User: How does a binder grip a surface where acidic side chains surround exposed hydrophobic ones, given that burying a charge costs it its water? My target is bacterial acyl carrier protein, and my starting design is a 65-residue minibinder with two helices.

Target: MTTPALSKAEVYEQLKQVLVDEFGLPADQLGPEAHLVKDLDLDSIDWIDMAVALEVKTGQELKQQELASIRTIQDVVDVIHRKLQPGQP

Starting binder: NEEEEEEERETLKIKRAIVRIFRRPYRALKAEKAKAGSEAKEKIEMIMELLINLLFNFLDELSDQ

The two are predicted to dock like this:
Amino acid sequence: MTTPALSKAEVYEQLKQVLVDEFGLPADQLGPEAHLVKDLDLDSIDWIDMAVALEVKTGQELKQQELASIRTIQDVVDVIHRKLQPGQP
Amino acid sequence: NEEEEEEERETLKIKRAIVRIFRRPYRALKAEKAKAGSEAKEKIEMIMELLINLLFNFLDELSDQ
């Protein structure tokens, strides 16, 4: 199995799976506007663990600078999706 | 190819393990911070930030291999 370019919807579903399976968050709290810190109460270790778990699924590494600019579920999805297809049609 | 995917998978397993190694001391400091007075809280927060920076340095080193 290769890791082909994932759609935004596929990235979002994988992010939700990580947060539910590994962080025990209820799926109904994981809307795109949910704030990772304020709404989901993730601390710095949770952030980094989430980022690495997503790297396993998407092949895209989130750098410390990128993590600093991320606030919501949608932000994570947007950053990863862009890295999968940087400037490509 | 399958060999490149396997090497990436092994690197990612090591990254996950290192995050897990940092989790316990980070969570212990977080618990001590909750009990601490305001002066000690600031010092504990500083140490927690240093741990996070060190963790990122380790993760960056693994990616640069």
């Amino acid at each position: 199995m290769t890791t082909p370019a994932l759609s935004k919807a596929e990235v979002y579903e994988q992010l939700k799976q990580v947060l539910v399976d590994e962080f025990g968050l209820p799926a109904d709290q994981l809307g795109p506007e949910a704030h990772l810190v304020k709404d989901l109460d993730l601390d710095s270790i949770d952030w980094i663990d989430m980022a690495v778990a997503l790297e396993v699924k998407t092949g895209q590494e989130l750098k410390q600078q990128e993590l600093a600019s991320i606030r919501t579920i949608q932000d994570v999805v947007d950053v990863i999706h862009r890295k999968l297809q940087p400037g490509q049609p | 190819n399958e060999e490149e995917e396997e090497e990436e998978r092994e690197t990612l397993k090591i990254k996950r393990a290192i995050v897990r190694i940092f989790r316990r001391p980070y969570r212990a400091l977080k618990a001590e911070k909750a009990k601490a007075g305001s002066e000690a809280k600031e010092k504990i927060e500083m140490i927690m930030e240093l741990l996070i920076n060190l963790l990122f340095n380790f993760l960056d080193e693994l990616s640069d291999q």

Expert: It has to cover the nonpolar patch while leaving each acid either solvated or paired. All structures and outcomes here are computed predictions, not measurements. Each round edits the baseline, the best binder so far.

User: The first round is R23K. In helix 1, the binder's Arg23 rests against target Ile45 and forms a salt bridge with Asp49. What does lysine do?

Expert: It is predicted to strengthen binding, so R23K enters the baseline. Lys23 keeps the positive charge and both partners, so the contacts alone do not explain the gain.

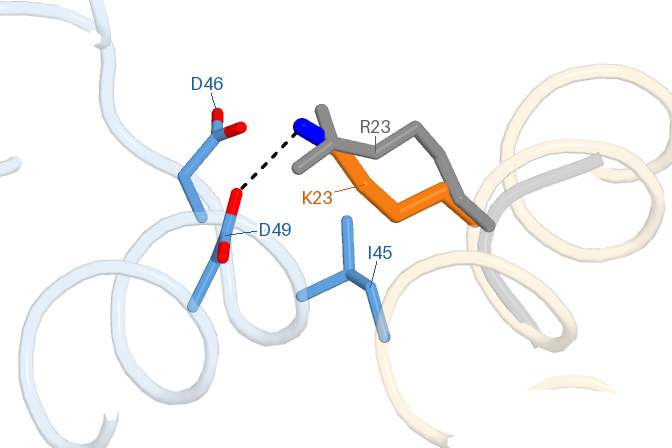
R23K beside target Ile45, Asp46 and Asp49, with the old side chain gray, the new one orange and target residues blue. In every panel, a dashed line is a polar contact in that particular model; some don't hold up in repeat predictions, and the text doesn't count them.

User: What about R16P, V19L and F56Y? On the target, Arg16 pairs with Glu22 and Asp49 and lies over Val52, Ala53 and Val56. Binder Val19 touches target Asp49, and Phe56, in helix 2, meets target Ile48, Gln64 and Leu67.

Expert: Predicted binding weakens greatly, and the baseline stays. Leu19 reaches more of the target and Tyr56 keeps the same neighbors, but Pro16 retains only target Val52. Losing salt bridges while putting proline in a helix is the likeliest cause, though the edits are not separated.

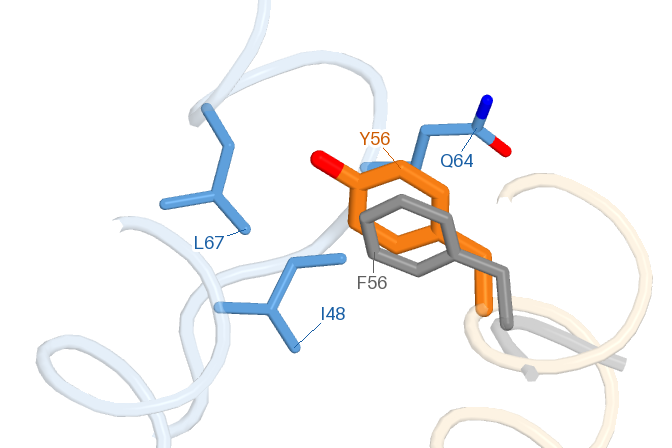
F56Y with target Ile48, Gln64 and Leu67.

User: Next come Y26F and L59D. Tyr26 in helix 1 leans on target Ile45, while Leu59 in helix 2 grazes target Ile48 and Val52.

Expert: This pair is predicted to weaken binding sharply and is dropped. Phe26 touches target Asp43 and Ile45, but Asp59 finds no lasting partner. Binder Lys15 loses its salt bridges to target Glu55 and Glu61, and binder Ser63 its hydrogen bond to that same Glu61. A new carboxylate near nonpolar residues on an acidic target is plausibly the problem.

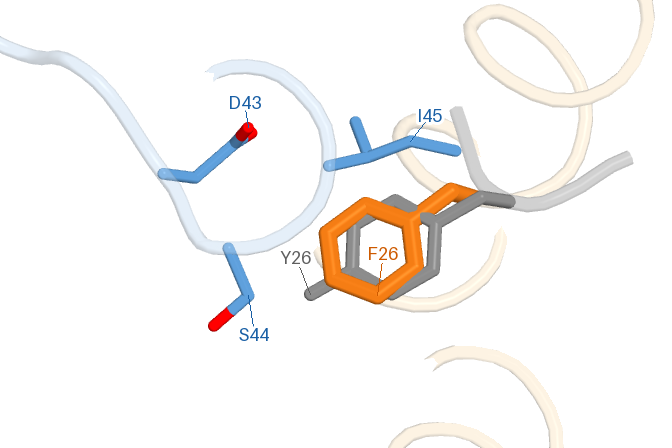
Y26F with target Asp43, Ser44 and Ile45.

User: And K23S with L55I? Lys23 contacts target Ile45 and Asp49, and Leu55 in helix 2 sits against target Ile48.

Expert: Binding is predicted to weaken, so neither is kept. Ile55 still meets target Ile48, but Ser23 only brushes Ile45 and has no salt bridge. The missing charge pair probably accounts for the loss.

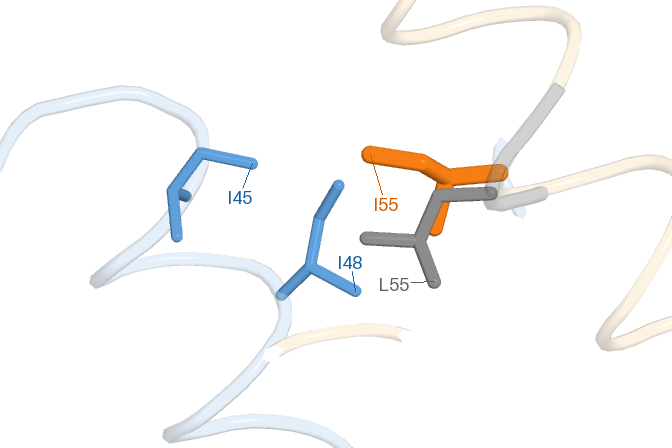
L55I with target Ile45 and Ile48.

User: How do E8L and F56W fare? Glu8 in helix 1 has no stable contact, while Phe56 covers target Ile48, Gln64 and Leu67.

Expert: Together they are predicted to strengthen binding, and both join the baseline. Trp56 lies against target Ile48, Lys63 and Gln64, and binder Lys15 gains contact with target Val52. Leu8 stays off the interface, so the broader ring is the likelier contributor, although removing an acid could also help.

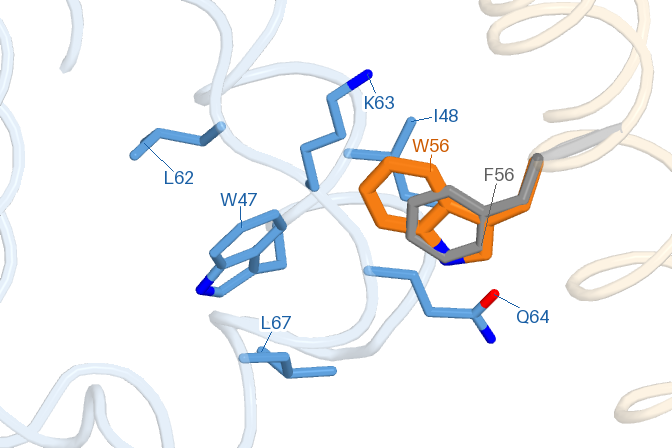
F56W among target Trp47, Ile48, Leu62, Lys63, Gln64 and Leu67.

User: Consider I14E in helix 1 with I44L and E45Q in helix 2. None of these binder positions holds on to the target.

Expert: Predicted binding is essentially unchanged, and the baseline stands. The replacements also stay clear of the target, which probably explains the indifference.

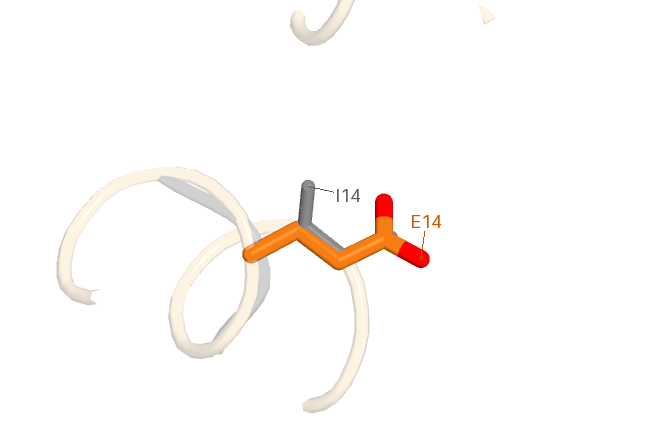
I14E, with no target residue near enough to draw.

User: What of R16Y, Y26R and L59V? Arg16 bridges to target Glu22 and Asp49, Tyr26 touches target Ile45, and Leu59 skims target Ile48 and Val52.

Expert: They are predicted to weaken binding severely and are discarded. The binder cannot be placed reliably, so there are no new contacts to read. Loss of the Arg16 salt bridges is a reasonable suspect, but any of the edits could contribute.

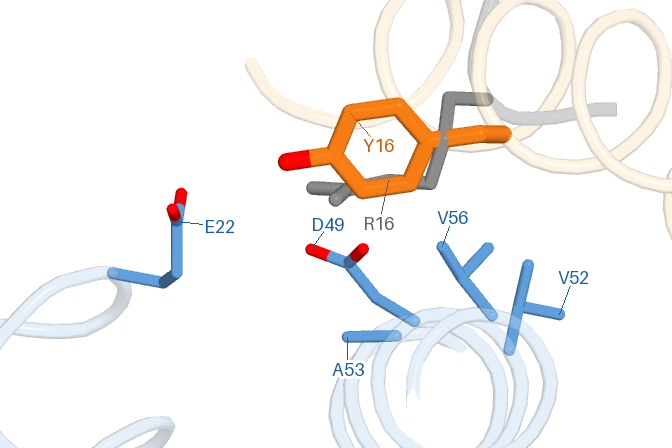
R16Y with target Glu22, Asp49, Val52, Ala53 and Val56.

User: Suppose the round is R16K, K23L and L59Y. Arg16 and Lys23 share target Asp49, Arg16 also reaches target Glu22, and Leu59 lightly touches the nonpolar patch.

Expert: Modelled binding weakens greatly, leaving the baseline as it is. Again no dependable arrangement emerges. Lysine may not span two acids as arginine does, Leu23 gives up a charge, and Tyr59 may crowd the patch, but these possibilities cannot be told apart.

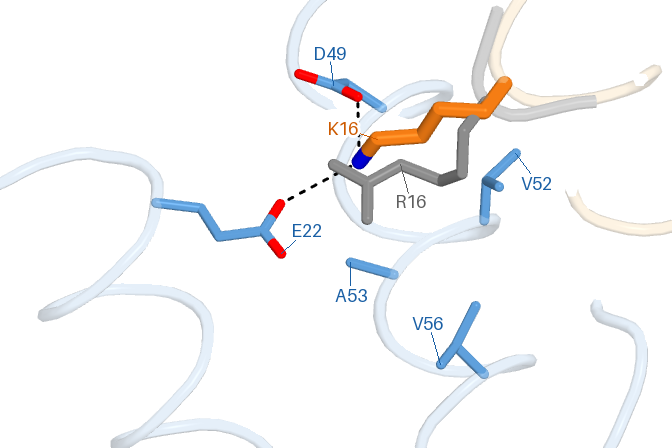
R16K with target Glu22, Asp49, Val52, Ala53 and Val56.

User: What does K23R do on its own? Lys23 currently touches target Ile45 and pairs with Asp49.

Expert: The reversal is predicted to weaken binding, so lysine stays. Arg23 keeps both contacts and even adds a salt bridge to target Asp46. The contacts do not explain the result, but it agrees with the first round.

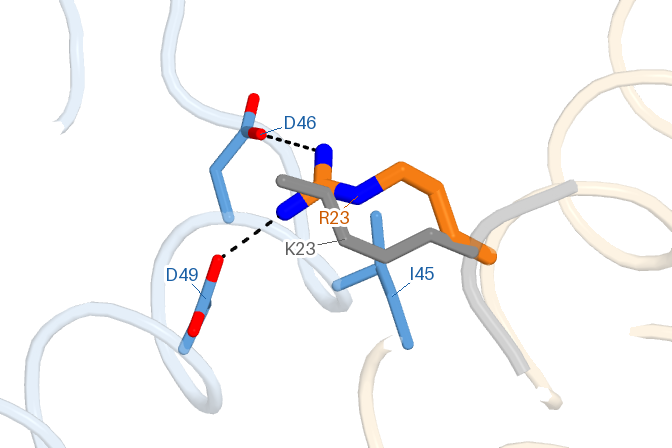
K23R with target Ile45, Asp46 and Asp49.

User: And I52F? The binder's Ile52, in helix 2, nestles against target Ser44, Ile45 and Ile48.

Expert: This edit is predicted to weaken binding and is not retained. Phe52 keeps target Ser44 and Ile48 but loses Ile45, suggesting that a flat ring fits this spot less well than a branched side chain.

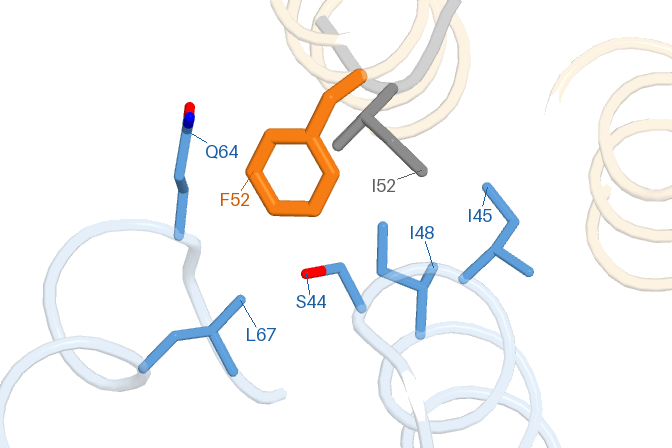
I52F with target Ser44, Ile45, Ile48, Gln64 and Leu67.

User: Now take L12F and W56T. Leu12 in helix 1 rests on target Glu55 and Val56, and Trp56 on target Ile48, Lys63 and Gln64.

Expert: Expected binding weakens, and the baseline holds. Phe12 extends to target Gly59, Gln60 and Glu61, but Thr56 hardly reaches Ile48. The salt bridge from binder Lys15 to target Glu61 disappears, as does the hydrogen bond from binder Asn53 to target Gln64. Losing the large ring may outweigh whatever Phe12 adds.

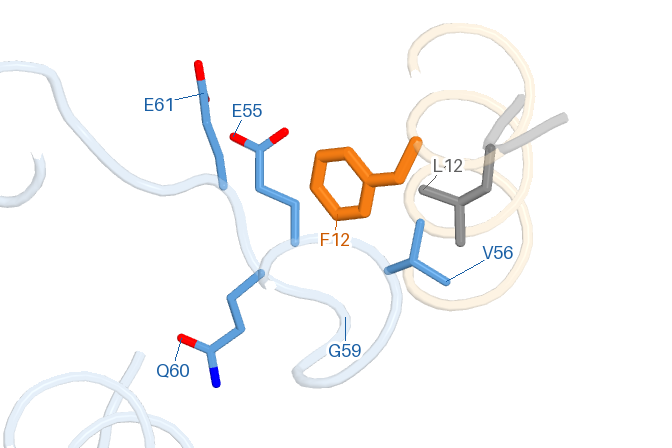
L12F with target Glu55, Val56, Gly59, Gln60 and Glu61.

User: What if L12F comes with K15M and F22R, all in helix 1? Leu12 touches target Glu55 and Val56, Lys15 meets target Val52 and pairs with Glu55 and Glu61, and Phe22 grazes target Ile45.

Expert: The combination is predicted to weaken binding drastically and is set aside. No trustworthy complex results. Methionine cannot replace the Lys15 salt bridges, which offers an explanation without isolating that edit.

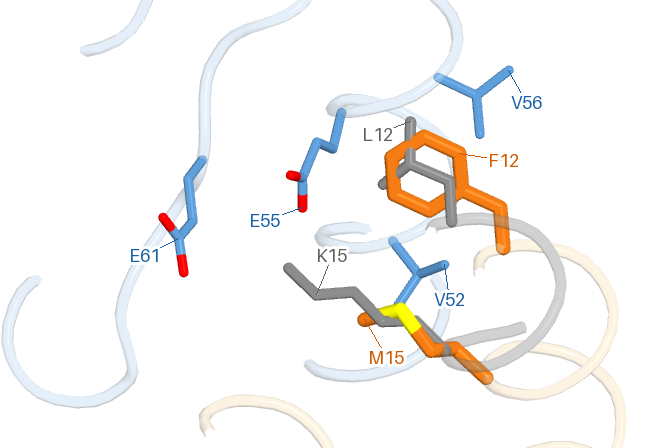
L12F and K15M with target Val52, Glu55, Val56 and Glu61.

User: How about E3P and R27Q in helix 1? Glu3 has no regular partner, while Arg27 pairs with target Asp43 and Asp46.

Expert: Predicted binding stays about level, and neither is adopted. Pro3 is off the interface, and Gln27 only skims target Asp43, Ile45 and Asp46. The Arg27 salt bridges seem dispensable, perhaps because the binder's Lys23 and Lys30 keep positive charge nearby.

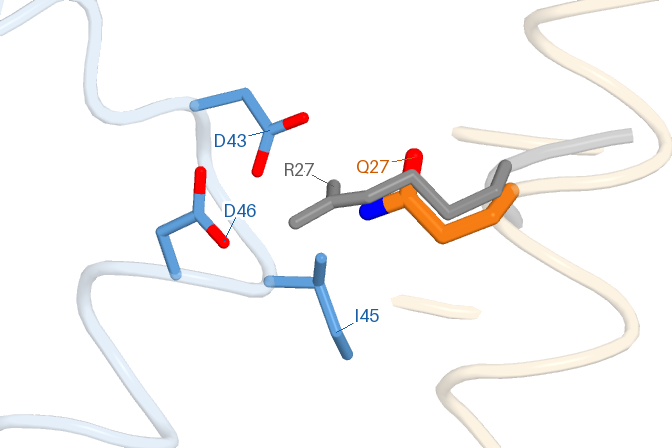
R27Q with target Asp43, Ile45 and Asp46.

User: What happens with N57A? Asn57 in helix 2 makes no persistent target contact.

Expert: There is no clear change in predicted binding, so Asn57 remains. Alanine makes no contact either, and its preference for helices brings no evident benefit.

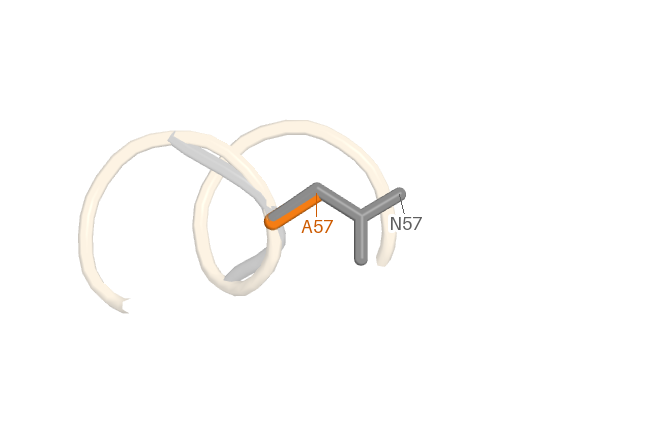
N57A, with no target residue within drawing range.

User: Then P25A in helix 1, with A40R and L54T in helix 2? None of the old residues steadily touches the target.

Expert: These are predicted to strengthen binding, and all three enter the baseline. The new residues make no steady contacts themselves. Elsewhere, binder Lys23 gains a salt bridge to target Asp46, and binder Leu59 settles on target Val52 as Lys15 leaves it. Replacing a helical proline may adjust the scaffold, and added positive charge may suit the target, but the credit belongs to the group.

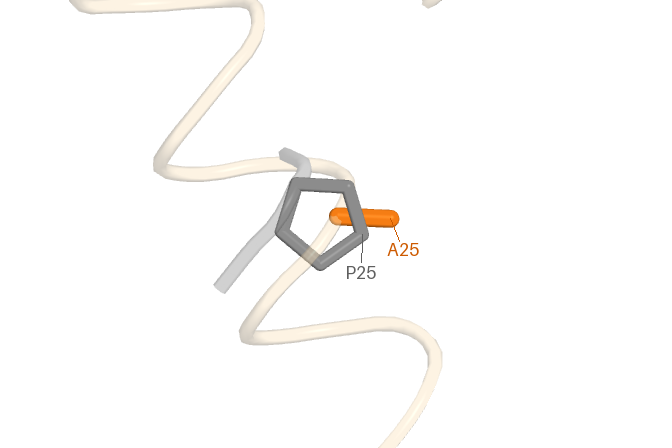
P25A, with no target residue close enough to show.

User: What about F22S, E42R and I52V? Phe22 brushes target Ile45, Glu42 in helix 2 lacks a target partner, and Ile52 meets target Ser44, Ile45 and Ile48.

Expert: Computed binding is about the same, and the baseline is kept. Ser22 still grazes target Ile45, Arg42 has no partner, and the binder's Val52 keeps only target Ser44. Either the smaller side chain is tolerated or the other edits offset its cost.

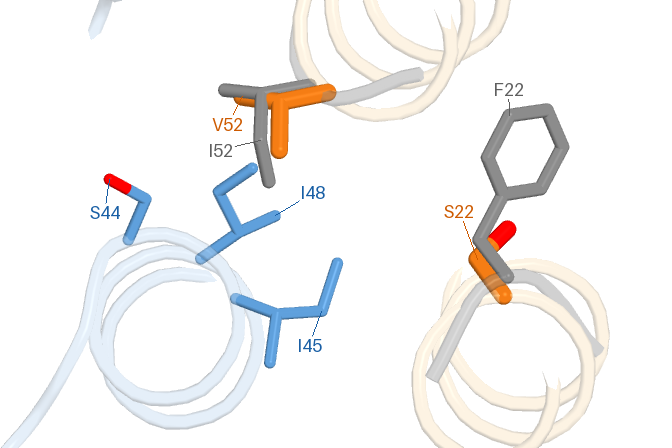
I52V and F22S with target Ser44, Ile45 and Ile48.

User: And I47Q? The binder's Ile47, in helix 2, is outside the interface.

Expert: Predicted binding barely moves, so the edit is not carried forward. Gln47 also has no lasting target contact, which is probably why.

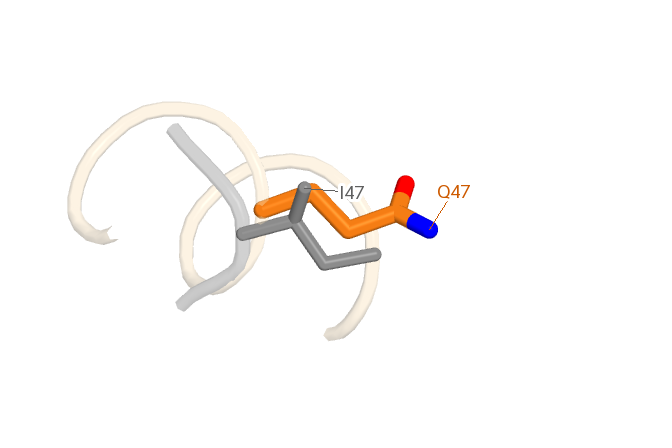
I47Q, with no target residue near enough to appear.

User: Which design comes out best, and what does this target want?

Expert: The best carries E8L, R23K, P25A, A40R, L54T and F56W. Together these are predicted to strengthen binding greatly over the start, and the interface is modelled with confidence.

Final binder: NEEEEEELRETLKIKRAIVRIFKRAYRALKAEKAKAGSERKEKIEMIMELLINTLWNFLDELSDQ

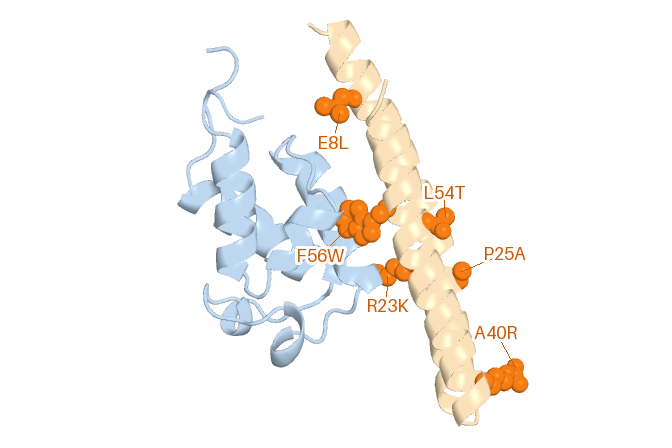
The final complex, with the target pale blue, the binder pale orange and side chains that differ from the start as orange spheres.

The predictions favor positive side chains along helix 1, facing the target's acids: Lys15 for Glu55 and Glu61, Arg16 for Glu22 and Asp49, and Lys23 for Asp46 and Asp49. Single edits support lysine over arginine at position 23, whereas the case for Lys15 and Arg16 rests on combined edits. Binder Arg27 and Lys30 reach target Asp43, though Arg27 appears replaceable.

They also favor nonpolar cover from helix 2: a branched aliphatic residue at binder position 52, Leu55 and a large aromatic at 56 around target Ile48, and Leu59 on target Val52. From helix 1, Leu12 covers target Val56 and Tyr26 covers target Ile45.

They argue against phenylalanine at binder position 52 and, less directly, against removing the charges at 15, 16 or 23, placing proline in the middle of the binding helix, shrinking residue 56 or putting an acid at 59. Edits away from the interface mostly leave predicted binding unchanged, but some combinations can strengthen it.